# Side-chain replacements in a minibinder against ribosomal protein bL21

The site on bacterial large ribosomal subunit protein bL21 poses a mixed chemical problem. Its strands and adjoining loops set aliphatic and aromatic side chains among charged residues and exposed backbone groups, so a binder must cover nonpolar surface without stranding the polar groups beside it.

Target sequence: MYAIVETGGKQYRATQGTVLQVEKLDGAVGSTVTLDKVLLISGEWTTKVGTPVIPKAKVTGEIVAQGRTPKIIVFKKKRRKAYRRSRGHRQSFTSVKITGISEG

Starting sequence of the 90-residue helical minibinder: SEEARRIAMHHRGLVRYIGQNNEVGALIKRLLAKYRERDPERYRILQELLTEHRSIQRDIADAVLNSYFVLNIIANRIARLRARAEAVAQ

In silico complex, binder last:
């Protein structure tokens, strides 16, 4: 049994017991989060799909990490005006262990 | 929003095929229960059909995840799966 959830403008396949790295969510490590934009739930025998979301469906999880992606190293600017393709950009993310899927 | 409406239209295009595959899943479930420990050959065939049913469920979910166009292929697989399940029930 798994769900397709939307958070932070992106879609993820959520399976109970797996860890998803998603766009940043507020909360301390160890706290519970609820993802309420559930687009699809695939059960053993049936599939339920939202138009666009399944009413009252929820995916619950536990925050297991808050972090930022590694910075792209900005050094070796050797060419005076053409070599500027490296930038320090780090995206915040939240890792969530999926603890439950509710059909509503 | 415009993106939410576009996604909703795509999901509505899948609703009919999801319903059809759910009906086939219900049939396979019923036949597995009927033949469990009573007809090992039919039970084995039904387990193969269940594997295909779950593969179709996975492809439907991928269509939702990627907003992708595989509906005619999915429809043909569901129709064939139903026919195979009905043949086992005879």
């Amino acid at each position: 049994m798994y769900a397709i959830v939307e958070t932070g403008g992106k879609q993820y396949r959520a399976t109970q017991g797996t860890v998803l790295q998603v766009e940043k969510l507020d909360g301390a490590v160890g706290s519970t989060v609820t993802l309420d934009k559930v687009l699809l739930i695939s059960g053993e025998w049936t599939t339920k799909v939202g138009t666009p979301v399944i009413p009252k469906a929820k995916v619950t999880g536990e925050i297991v990490a808050q972090g930022r992606t590694p910075k792209i190293i900005v050094f070796k600017k050797k060419r005076r005006k053409a070599y500027r393709r490296s930038r320090g950009h780090r995206q915040s993310f939240t890792s969530v262990k999926i603890t439950g899927i509710s059909e509503g | 929003s415009e993106e939410a409406r576009r996604i909703a239209m795509h999901h509505r295009g899948l609703v009919r095929y999801i319903g059809q595959n759910n009906e086939v899943g219900a049939l396979i479930k019923r036949l597995l229960a009927k033949y469990r420990e009573r007809d090992p050959e039919r039970y084995r065939i039904l387990q193969e059909l269940l594997t295909e049913h779950r593969s179709i469920q996975r492809d439907i979910a991928d269509a939702v995840l990627n907003s992708y166009f595989v509906l005619n292929i999915i429809a043909n697989r569901i129709a064939r799966l139903r026919a195979r399940a009905e043949a086992v029930a005879q």

All interfaces described here are computer models, and the effects on binding are predicted from them rather than measured. Each variant is made from, and compared with, the baseline, meaning the best design up to that point.

1. R58D reverses a charge on binder helix 2, where the arginine only grazes target Y2. Predicted binding is reduced, and the starting design remains the baseline. The variant cannot be placed reliably on the target, so its contacts offer no explanation.

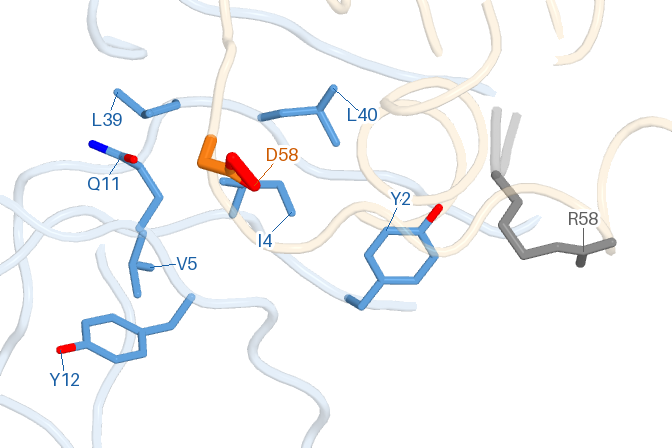
R58D is overlaid on the starting pose near target Y2, I4 and L40, with the old side chain gray, the new one orange and target residues blue. The close-ups each come from a single predicted structure, whose polar contacts are dashed; the text follows the consensus of the predictions, so the two can differ.

2. L65M replaces a helix 2 leucine lying against target I4 and Q11, while Y68H alters a loop residue with no persistent target contact. The pair comes out ahead in the prediction and becomes the baseline. Binder M65 keeps both partners and H68 gains none, while binder H11 and R12 lose contact with target P52 and T51, respectively. Flexible methionine may fit the strand surface better, but neither replacement can be credited separately.

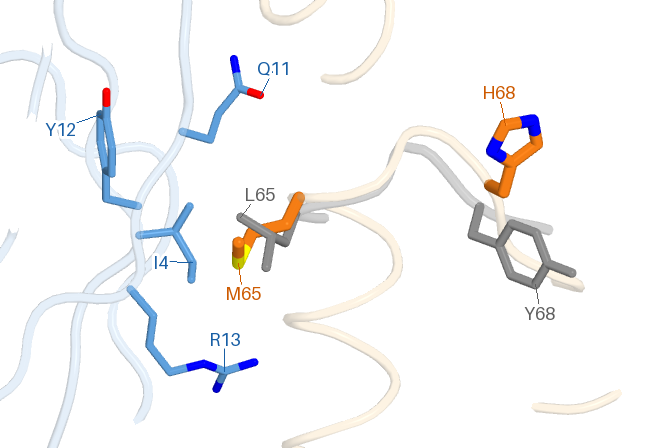
L65M and Y68H are shown with target I4, Q11, Y12 and R13.

3. V15Q and N22S both alter helix 1. The valine lightly touches target V49 and T51, and the asparagine rests against target T46 while hydrogen bonding to the T47 backbone. The combination is predicted to be severely damaging and is dropped. No dependable bound arrangement emerges. Serine may be too short for the backbone bond, or glutamine too large and polar for the valine's place.

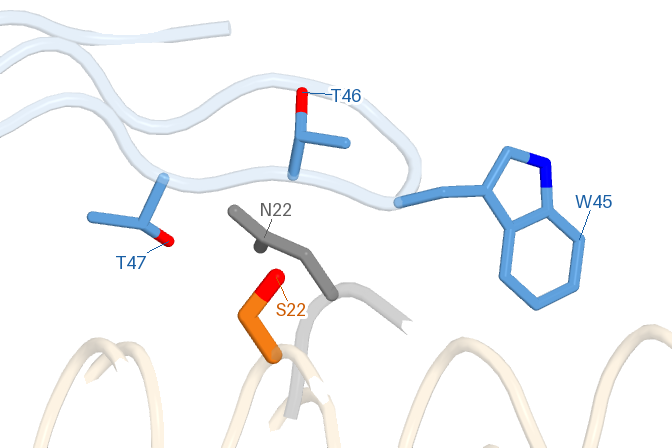
N22S is shown beside target W45, T46 and T47.

4. R58D is now made on the baseline carrying M65 and H68, where the arginine again only skims target Y2. Predicted binding is improved, and the replacement is kept. The aspartate forms a hydrogen bond to target Y2 and a salt bridge with target R13. Binder Q57 also gains a hydrogen bond to target T47, and binder A61 reaches target I4. An acid plausibly suits this positively charged neighborhood better than arginine does, but variant 1 indicates that the benefit depends on the surrounding binder sequence.

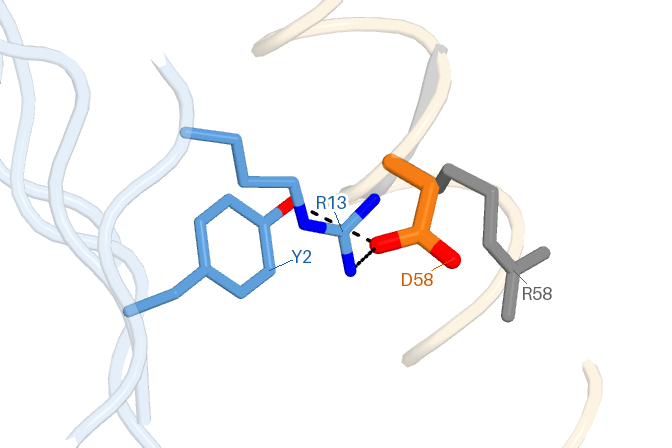
R58D is shown with target Y2 and R13.

5. L14I exchanges a helix 1 leucine, which has no consistent target partner, for its β-branched isomer. This is predicted to be advantageous and enters the baseline. The isoleucine has no consistent partner either, so the contacts leave the gain unexplained.

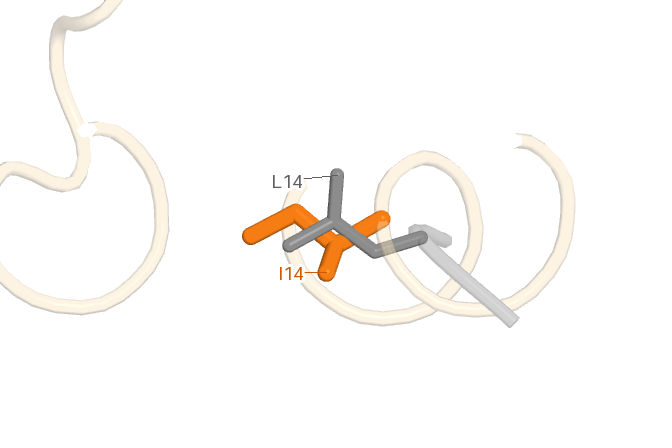
L14I is shown with no target residue near enough to draw.

6. N22S is paired with L32H on helix 1. The asparagine engages target T46 and the T47 backbone, and the leucine lies against target W45. The variant comes out far behind in the prediction and is discarded. Its placement on the target is uncertain. The N22S shared with variant 3 casts suspicion on loss of the backbone bond, although a more polar residue beside the tryptophan could also contribute.

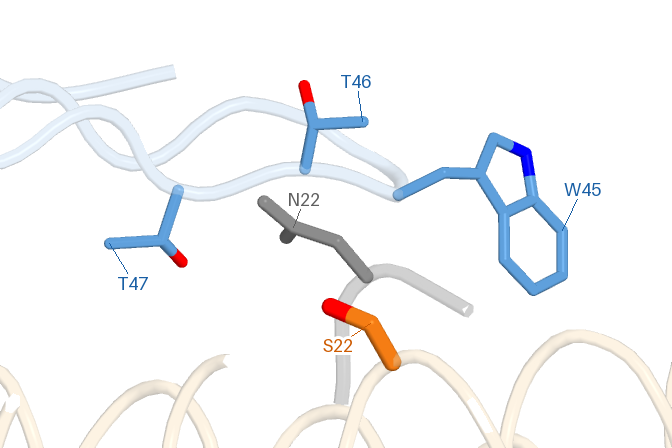
N22S appears with target residues W45 through T47.

7. I60W puts a large aromatic ring on helix 2, where isoleucine brushes target L40 and T47. Predicted binding is sharply reduced, and the baseline stands. The tryptophan presses against both residues, and binder Q57 adds hydrogen bonds to target S42 and T46. However, binder D58 loses its bond to target Y2, and binder A61 leaves target I4. The ring probably shifts the helix away from a better fit.

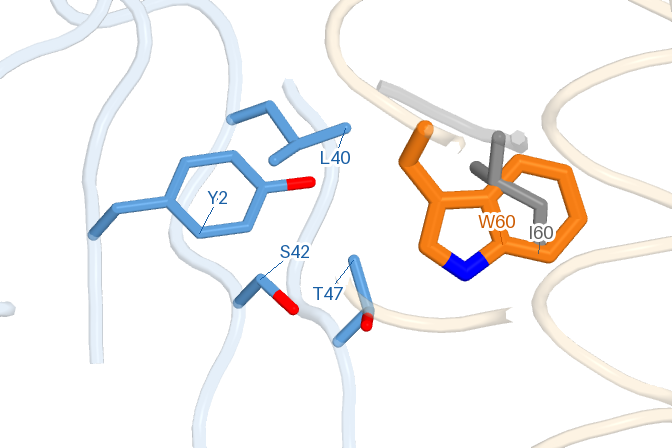
I60W is shown among target Y2, L40, S42 and T47.

8. I18A shortens a helix 1 side chain that sits against target T47 and V49. The variant comes out ahead in the prediction and is carried forward. Alanine scarcely reaches those residues, but binder I14 and V15 now meet target V49, and binder A61 meets target L40. Removing bulk seems to let the neighboring side chains settle onto the strands.

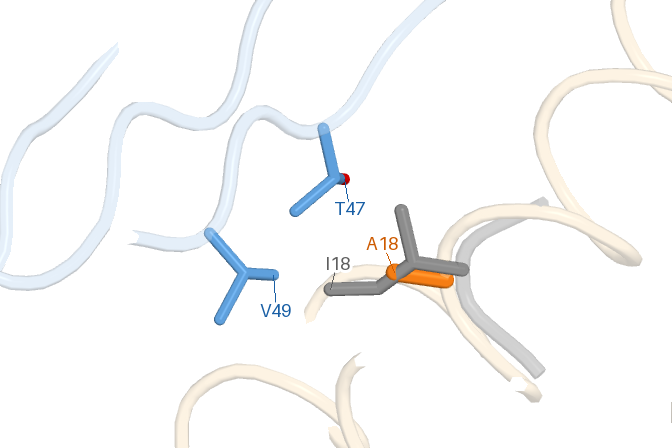
I18A is shown facing target T47 and V49.

9. A18Q places a longer, polar side chain where alanine is in marginal contact with target T47 and V49. It is predicted to be highly damaging, so alanine stays. Glutamine restores close contact with both residues, while binder V15 loses target V49. As with isoleucine, a larger residue here may prop the helix away, and partly burying an amide could add a further cost.

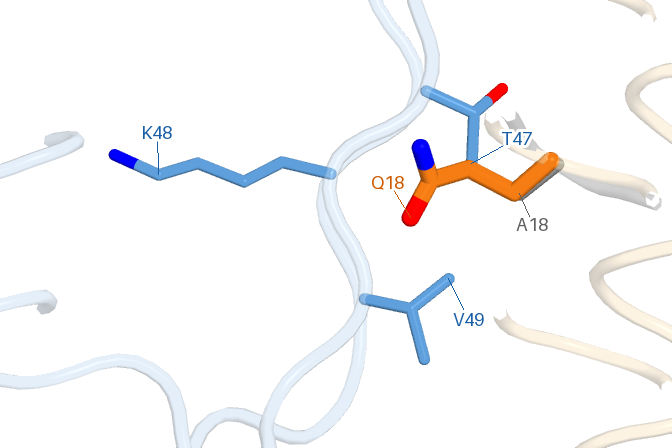
A18Q is shown with target T47, K48 and V49.

10. H11N replaces a helix 1 histidine that hydrogen bonds to the target G50 backbone and leans on T51. Predicted binding is essentially unchanged, and the baseline is retained. Asparagine holds neither contact, which suggests that they contribute little. Meanwhile, the salt bridge to target R13 passes from binder D58 to binder D62.

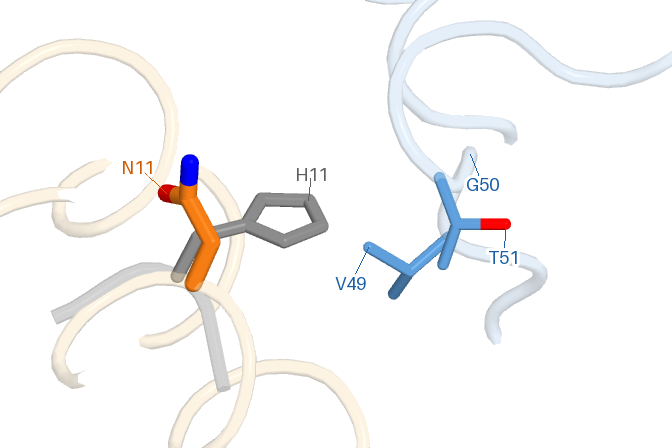
H11N is shown near target V49, G50 and T51.

11. L50A trims a helix 2 leucine that touches target W45. The replacement is predicted to be tolerated but is not adopted. Alanine still contacts the ring and binder I28 joins it, perhaps making up for the lost nonpolar surface.

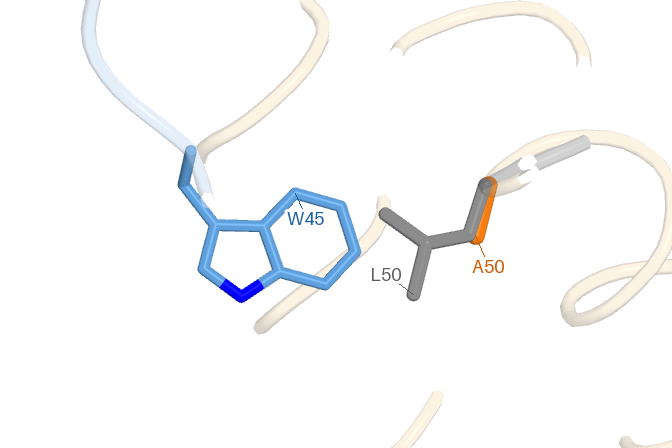
L50A is shown beside target W45.

12. H11Q and L50A together alter the histidine at target G50 and T51 and the leucine at target W45. The variant comes out about level in the prediction, leaving the baseline in place. Glutamine preserves the G50 backbone bond, and binder A50 and I28 both touch the tryptophan. Both positions appear permissive, in line with variants 10 and 11.

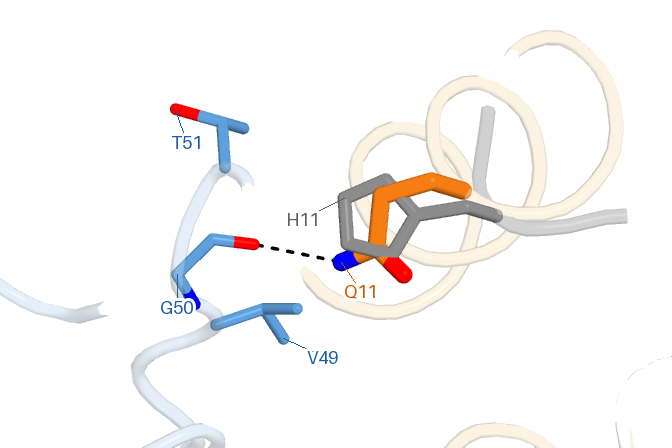
H11Q is shown with target V49, G50 and T51.

13. D39S and F69Y change two binder loop residues that lack sustained contact with the target. Predicted binding is about the same, and neither is kept. The new side chains also stay unengaged, which probably explains why removing a charge and adding a ring hydroxyl have little net effect.

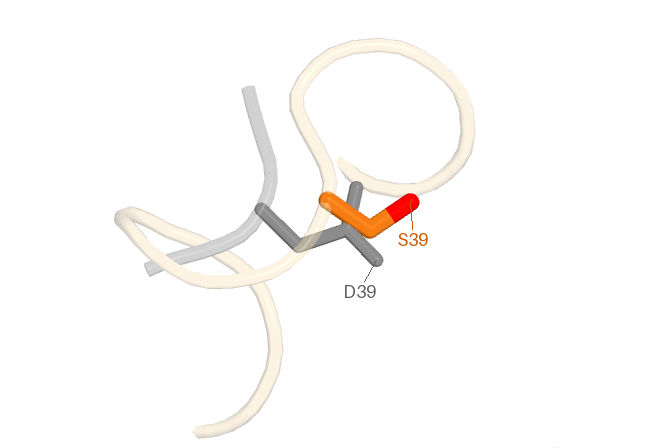
D39S is shown with no target residue in drawing range.

14. K29M removes the charge from a helix 1 side chain lying along target W45. The variant is level with the baseline in the prediction and is not carried forward. Methionine keeps the ring contact and binder A26 gains one, while binder L32 and L50 lose theirs. The tryptophan apparently accepts several arrangements of nonpolar cover, including the hydrocarbon stem of lysine.

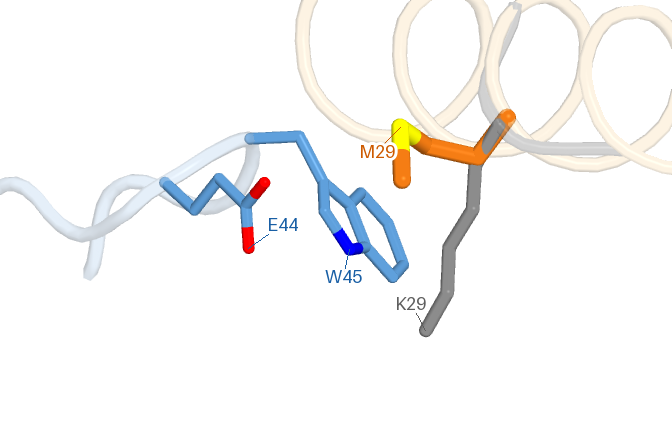
K29M is shown with target E44 and W45.

15. L50K introduces a positive charge in place of the helix 2 leucine beside target W45. Predicted binding is effectively unchanged, so leucine remains. Lysine maintains the ring contact and forms a salt bridge with target E44, and binder I28 also reaches the ring. Binder D58 loses its bridge to target R13, so the changes may offset one another, or each may be worth little.

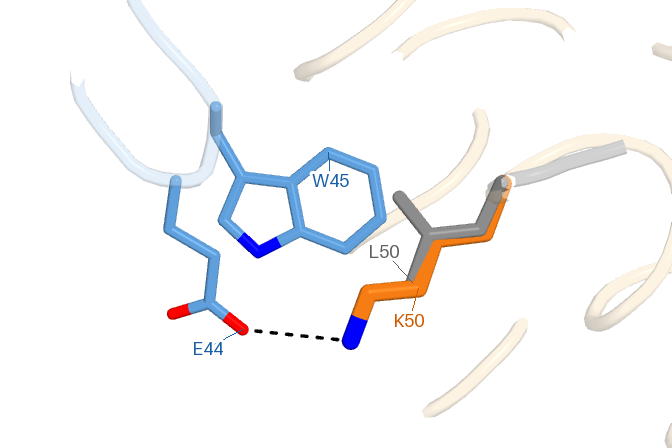
L50K is shown next to target E44 and W45.

16. H11Q is combined with D58N. The histidine contacts target G50 and T51, while the aspartate bonds to target Y2 and pairs with R13. The combination is predicted to be tolerated and does not displace the baseline. Both hydrogen bonds survive, but neutral asparagine cannot form the salt bridge. The gain in variant 4 may therefore owe more to the Y2 bond, or to removing arginine, than to the negative charge.

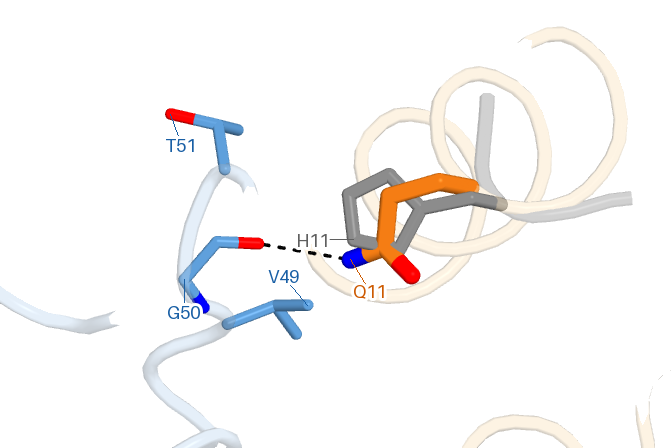
H11Q appears alongside target V49, G50 and T51.

The best design overall is variant 8, which carries L14I, I18A, R58D, L65M and Y68H. It comes out far ahead of the starting design in the prediction, and its interface is modelled with confidence.

Final sequence: SEEARRIAMHHRGIVRYAGQNNEVGALIKRLLAKYRERDPERYRILQELLTEHRSIQDDIADAVMNSHFVLNIIANRIARLRARAEAVAQ

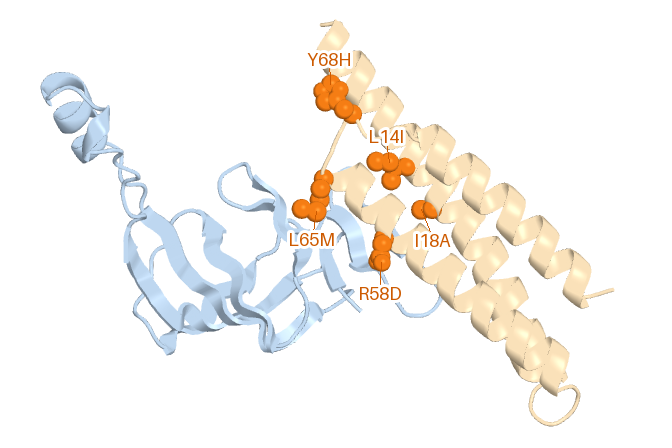
The final complex is shown with the target pale blue, the binder pale orange and the side chains that differ from the start as orange spheres.

The predictions favor a close fit of modestly sized nonpolar side chains over the target's strands. On binder helix 1, I14 and V15 cover target V49 when position 18 is as small as alanine. On helix 2, A61, V64 and M65 cover the surface around target Y2, I4, L39 and L40. Binder K29, L32, L50 and H53 surround target W45, with latitude in charge at position 29 and in both size and charge at position 50.

Among polar contacts, the favored design keeps binder N22 and Q57 bonded to the target backbone and binder R54 paired with target E44. With M65 and H68 present, a short hydrogen-bonding residue, aspartate or asparagine, suits binder position 58 beside target Y2. Binder position 11 accepts histidine, asparagine or glutamine. The predictions disfavor larger residues at binder position 18 and tryptophan at 60, even though these make more contact locally. They also disfavor N22S combined with a polar replacement at binder position 15 or 32, although the individual contributions remain unresolved.